# Substitutions in a nanobody against a Txe/YoeB family toxin

The target, a Txe/YoeB family addiction module toxin from Longimicrobium sp.: MSSSGSIMTAAKRRADEPATSPAVPKEDRQAIVFSRFRQDLAWWIGSSPRTALRVMRLVEEIVRDPYFGTGKPEGLKHDKLGSWSRRITDSDRLIYLVQGASVYFLAARWHYERR

The starting binder, a 120-residue nanobody: QVQLQESGGGLVQAGGSLRLSCAASGSTEYVFARGWYRQAPGKEREQVAGILTDGTTTYADSVKGRFTISRDNDTVYLQMNSLKPEDTAVYYCAAVSLGAPGGSGIYYYWGQGTQVTVSS

The site on the target includes helical R36, Q39 and D79, strand residues L97, Q99, Y104 and L106, and loop residues F34, L81, W110 and H111. Initially, the binder's CDR1 loop lies around target F34 and Q39, CDR2 meets the strands, and CDR3 spans target R36, W110 and D79.

Numbering is sequential along each chain, and residues belong to the binder unless marked as the target's. None of these binders has been made or tested, so all structures and binding effects are predictions.

Variant 1. Is Y30N/P101G affinity-enhancing, affinity-reducing or affinity-neutral? Prediction: affinity-reducing. In the starting design, Y30 in CDR1 and P101 in CDR3 both rest against target R36 and Q39, and Y30 hydrogen-bonds to that glutamine. Removing both rings may cost packing and loop rigidity, but the variant cannot be placed reliably, so its contacts are unknown.

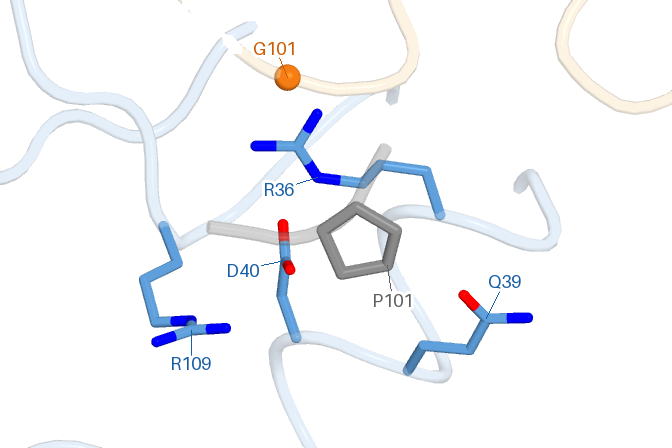
P101G overlaid on the earlier pose near target R36, Q39, D40 and R109, with the old side chain gray, the new orange and target residues blue. Throughout, dashed lines are the polar contacts of just the one model drawn; the text follows the consensus of the predictions, so the two can differ.

Variant 2. Does T56V/A100N damage binding to the target? Prediction: it does; binding suffers. T56 in CDR2 hydrogen-bonds to target Y104, and the backbone of A100 in CDR3 to target R36. Valine has threonine's shape without its hydroxyl, which could matter, but no dependable model of the complex emerges to show what changes.

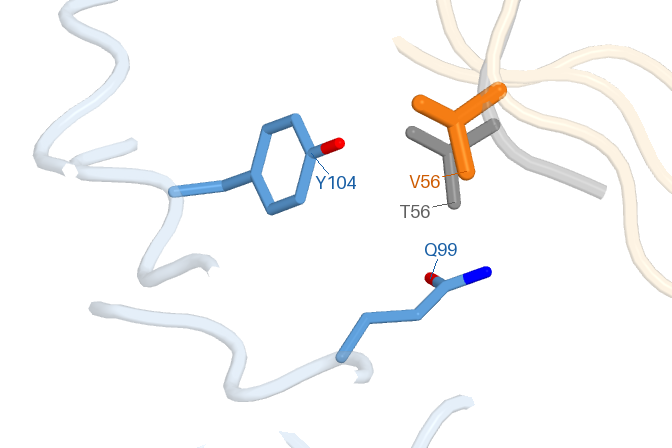
T56V with target Q99 and Y104.

Variant 3. Would swapping the running best for the G50R variant improve binding? Prediction: yes, a large improvement. G50 in CDR2 has no consistent contact, whereas arginine hydrogen-bonds to target Q99, probably because its long side chain carries donors across the gap. T58 also bonds to that glutamine and L98 gains packing on target F34, although Y108 lets go of target D79 and K80. G50R is carried forward.

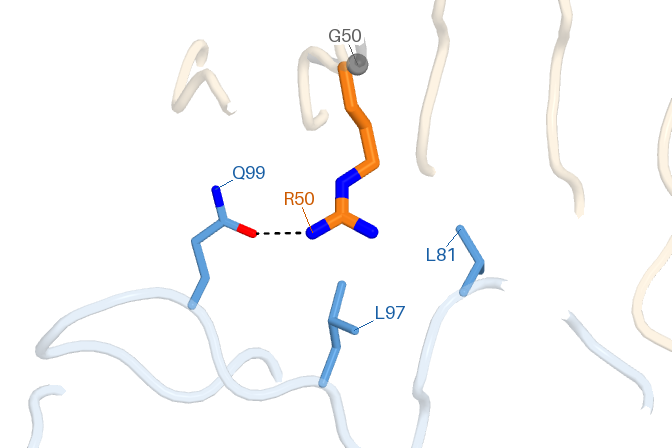
G50R with target L81, L97 and Q99.

Variant 4. Following T56D/G99A, how does the binder compare with the running best? Prediction: it binds better. T56 packs on target Q99 and bonds to target Y104; aspartate, a good hydrogen-bond acceptor, bonds to the glutamine instead, while T58 trades its bond there for packing. In CDR3, A99 keeps the backbone bond to target R36 and may stiffen the loop. T53 also gains contact with target F34. Neither substitution can be credited alone, and both are kept.

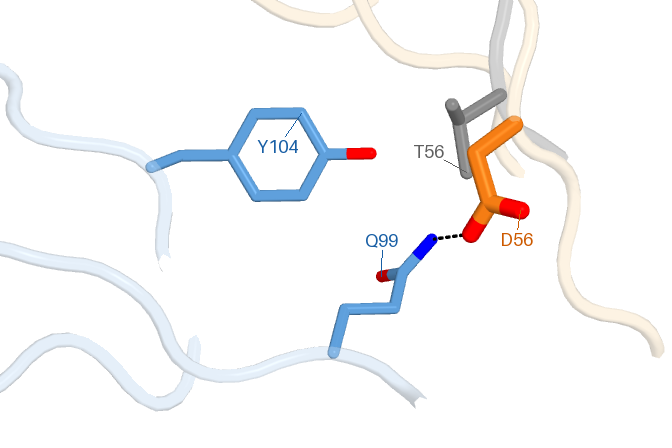
T56D with target Q99 and Y104.

Variant 5. Does Y30F/R50T leave binding unchanged? Prediction: no, binding falls sharply. F30 still lies against target R36 and Q39 but lacks tyrosine's hydrogen bond. T50 touches target L81 and gives up arginine's bond to target Q99. The binder shifts, and L52 and T53 lose some packing. Either missing bond could contribute.

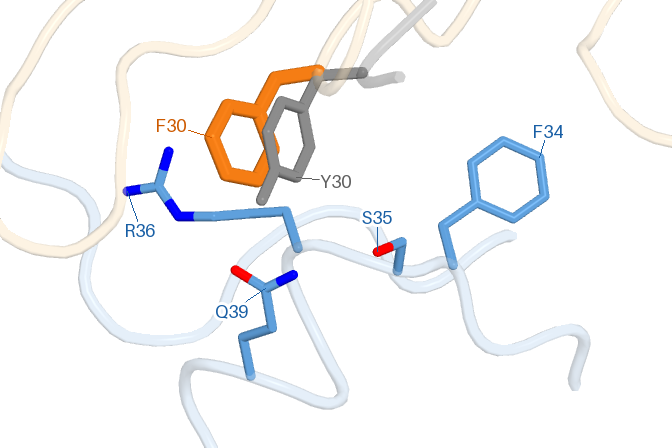
Y30F with target F34, S35, R36 and Q39.

Variant 6. Does Y30K/V31F count as affinity-enhancing, affinity-reducing or affinity-neutral? Prediction: strongly affinity-reducing. Y30 engages target R36 and Q39, and its CDR1 neighbor V31 grazes target F34, but neither replacement holds a contact. Lysine may be a poor substitute because it lacks a flat ring and brings positive charge near an arginine.

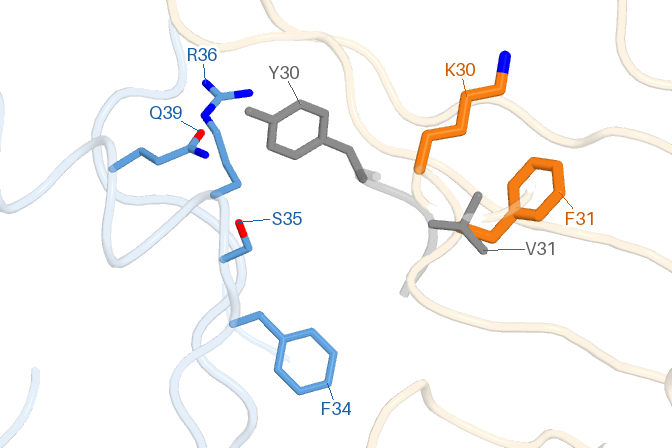
Y30K/V31F with target F34, S35, R36 and Q39.

Variant 7. Is binding harmed by R50I/Y108R? Prediction: it is, severely. In the running best, R50 bonds to target Q99, and Y108 in CDR3 to the backbone of target D79. Isoleucine's side chain cannot hydrogen-bond, which may contribute, but the variant's position is too uncertain for contacts to explain the loss.

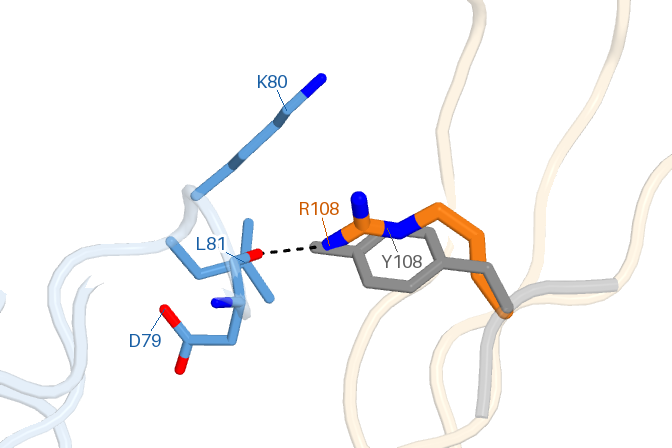
Y108R with target D79, K80 and L81.

Variant 8. Would D56S/I106L be an improvement on the running best? Prediction: no, a setback. S56 keeps the bond to target Q99 and adds one to target Y104. In CDR3, L106 packs on target D79 and W110 as isoleucine does. The contacts do not explain the decline, a reminder that extra hydrogen bonds need not help.

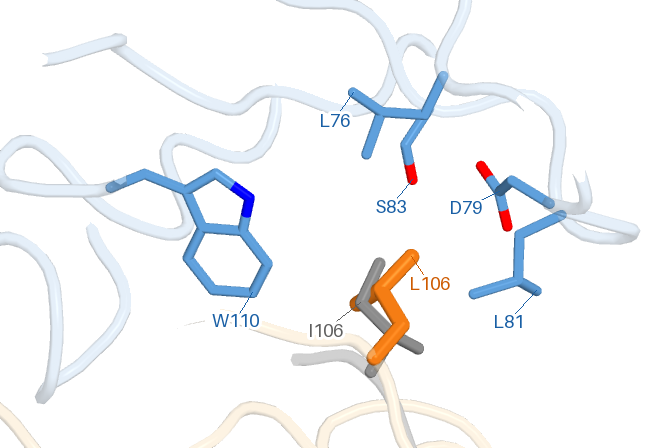
I106L with target L76, D79, L81, S83 and W110.

Variant 9. After A100G/I106L, how does binding compare with that of the running best? Prediction: it is much worse. A100 ties its backbone to target R36, and I106 rests on target D79 and W110; the variant yields no trustworthy arrangement for comparison. Glycine may loosen CDR3, and I106L recurs from variant 8, but neither is tried alone.

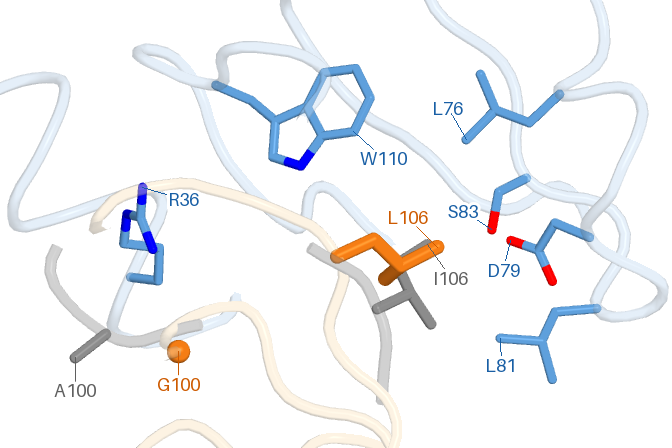
A100G/I106L with target R36, L76, D79, L81, S83 and W110.

Variant 10. Is binding unchanged by P101Y/Y108H? Prediction: no, it drops steeply. P101 packs against target R36 and Q39, whereas tyrosine only brushes target Q39, W43 and R109. H108 preserves the bond to the backbone of target D79. The contacts suggest that compact proline fits better here, though a cost from histidine cannot be excluded.

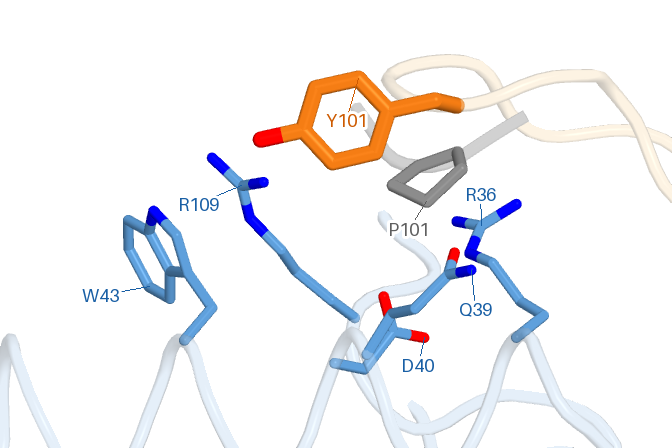
P101Y with target R36, Q39, D40, W43 and R109.

Variant 11. Which describes V96N: affinity-enhancing, affinity-reducing or affinity-neutral? Prediction: affinity-neutral. V96 in CDR3 only skims target L81, while asparagine packs against it. A polar amide presumably gains little from closer contact with leucine. The running best keeps valine.

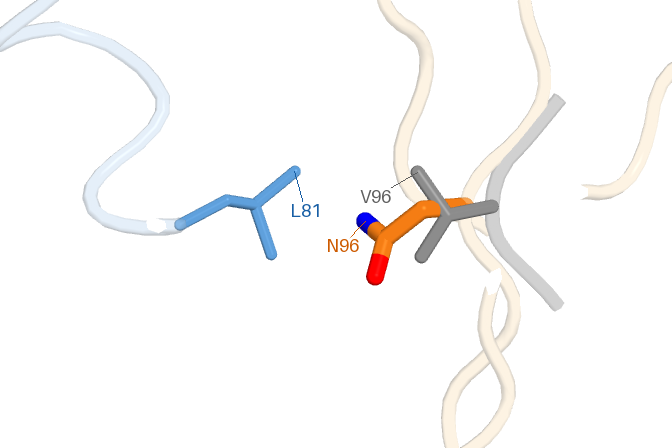
V96N with target L81.

Variant 12. Does L52S/D54L damage binding? Prediction: it does; binding suffers badly. L52 in CDR2 covers target L97, Q99 and Y104, but serine reaches only the tyrosine, bonding to it. L54 loses aspartate's bond to that tyrosine while packing on it and on target I32. R50 and D56 both lose their bonds to target Q99. Reduced cover and disrupted polar contacts plausibly outweigh the new interactions.

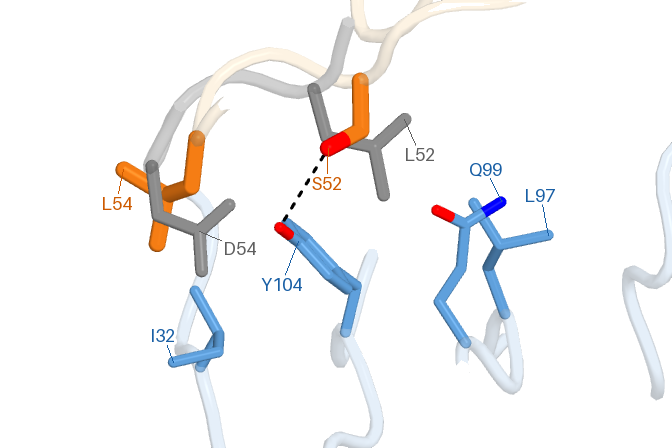
L52S/D54L with target I32, L97, Q99 and Y104.

Variant 13. Would replacing the running best with the R50H/L52F variant improve binding? Prediction: no, a major setback. R50 bonds to target Q99, and L52 packs there and on target L97 and Y104. Histidine has less reach and phenylalanine more bulk, so a poorer fit is conceivable, but no reliable pose is available to confirm it.

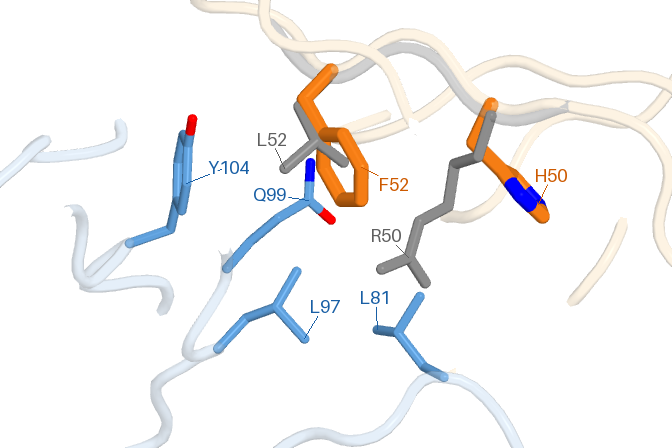
R50H/L52F overlaid on the earlier pose, with target L81, L97, Q99 and Y104.

Variant 14. Following E29G/Y30A, how does the binder compare with the running best? Prediction: it binds far worse. E29 in CDR1 lightly touches target F34, S35 and Q39, while Y30 supplies packing and a hydrogen bond on the target helix. Neither small replacement maintains contact, and T53 and L98 lose target F34. The missing tyrosine seems the likelier cause, though it is not isolated.

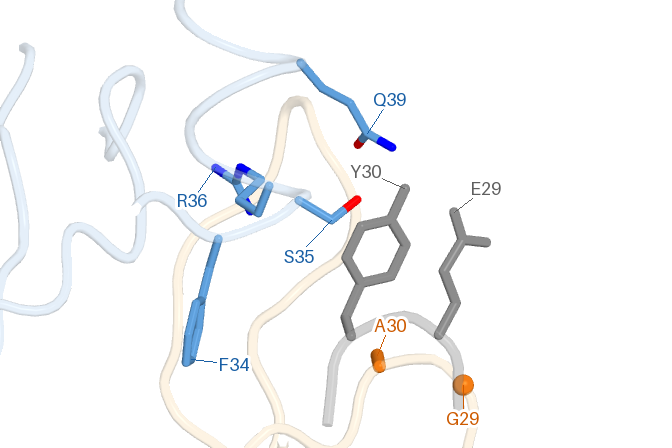
E29G/Y30A with target F34, S35, R36 and Q39.

Variant 15. Does D54G/V96N leave binding unchanged? Prediction: no, binding goes up. G54 gives up aspartate's bond and most of its contact with target Y104. D56 switches its bond from target Q99 to that tyrosine, F32 gains target L97, and N96 packs on target L81. Since V96N alone is neutral in variant 11, D54G probably drives the gain, alone or in concert with it. Glycine may ease the CDR2 turn or relieve repulsion between nearby aspartates. Both substitutions are kept.

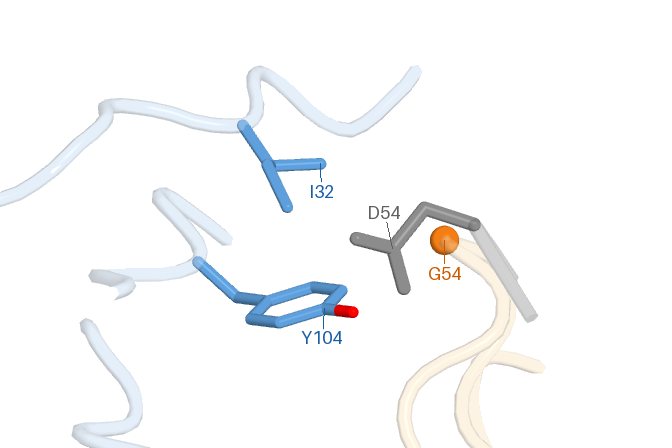
D54G with target I32 and Y104.

Variant 16. Is Y30W/L52F affinity-enhancing, affinity-reducing or affinity-neutral? Prediction: affinity-reducing. W30 lies along target S35, R36 and Q39 but loses tyrosine's hydrogen bond and its contact with target F34. F52 keeps leucine's partners, yet R50 loses its bond to target Q99 and F32 its packing on target L97. The larger rings may displace their neighbors.

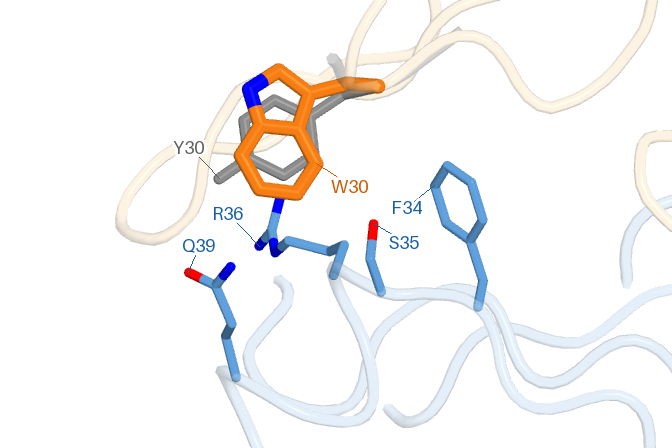
Y30W with target F34, S35, R36 and Q39.

Variant 17. Does D56S/I106F impair binding? Prediction: it does, greatly. With serine at 56, the hydrogen bond moves from target Y104 to target Q99. I106 packs only on target W110, whereas phenylalanine also reaches target L76, D79 and L81; meanwhile, F32 loses target L97. Crowding or the loss of aspartate's charge might be responsible, but the contacts give no clear explanation.

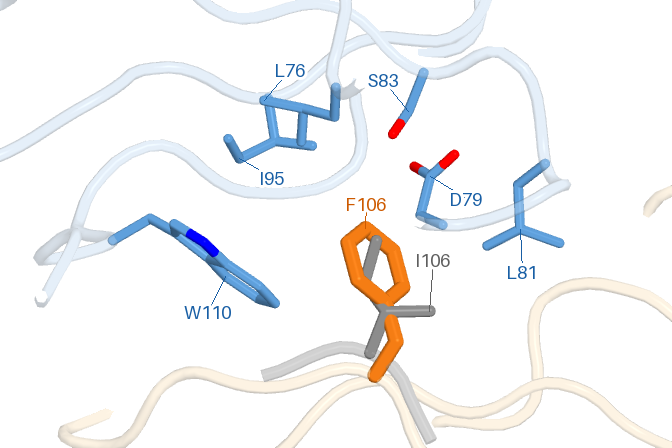
I106F with target L76, D79, L81, S83, I95 and W110.

Variant 18. Would swapping the running best for the A99D variant improve binding? Prediction: no, it is a lateral change. Both residues bond to target R36 through the backbone, which may be why the side chain matters little. No salt bridge appears, and alanine stays.

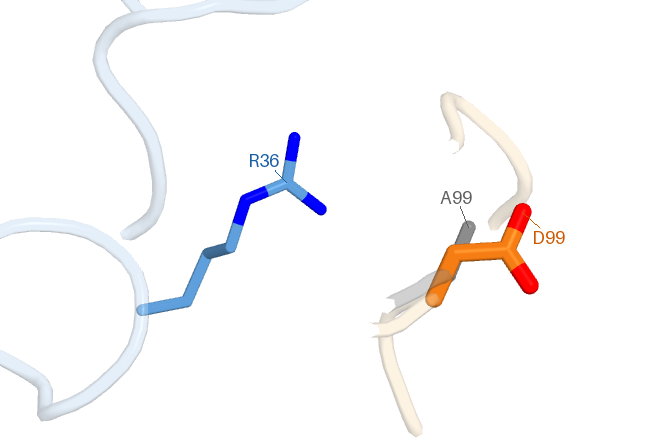
A99D with target R36.

The overall best is variant 15, which carries G50R/D54G/T56D/V96N/G99A and is predicted, in a confidently modelled complex, to bind far better than the start.

Its sequence: QVQLQESGGGLVQAGGSLRLSCAASGSTEYVFARGWYRQAPGKEREQVARILTGGDTTYADSVKGRFTISRDNDTVYLQMNSLKPEDTAVYYCAANSLAAPGGSGIYYYWGQGTQVTVSS

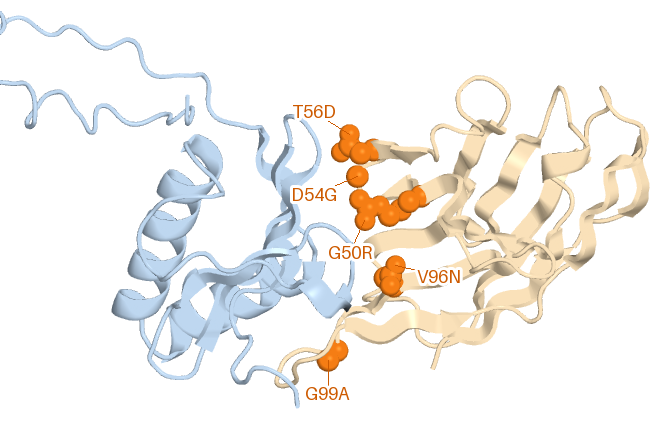
The final complex, with the target pale blue, the binder pale orange and side chains that differ from the start as orange spheres.

Against the target's strands, the predictions favor a long hydrogen-bond donor at binder position 50: arginine, the clearest single gain, reaches target Q99 and, in the final complex, the backbone of target L81. Beside it they favor a medium-sized hydrophobic L52, glycine at 54 and an acceptor, D56, facing target Y104.

Against the target helix, they favor Y30, a ring that can also hydrogen-bond, and compact P101, with the backbones of A99, A100 and G103 holding target R36. Hydrophobic F32 and L98 cover target F34 and L106, while L98, S104 and I106 meet target W110. Position 96 accepts valine or asparagine, and position 99 alanine or aspartate.

The predictions argue against shortening R50, resizing L52, putting serine at 56, or replacing Y30, A100, P101 or I106, although these warnings all rest on paired substitutions. Added bulk or an extra hydrogen bond is not by itself a sign of better predicted binding.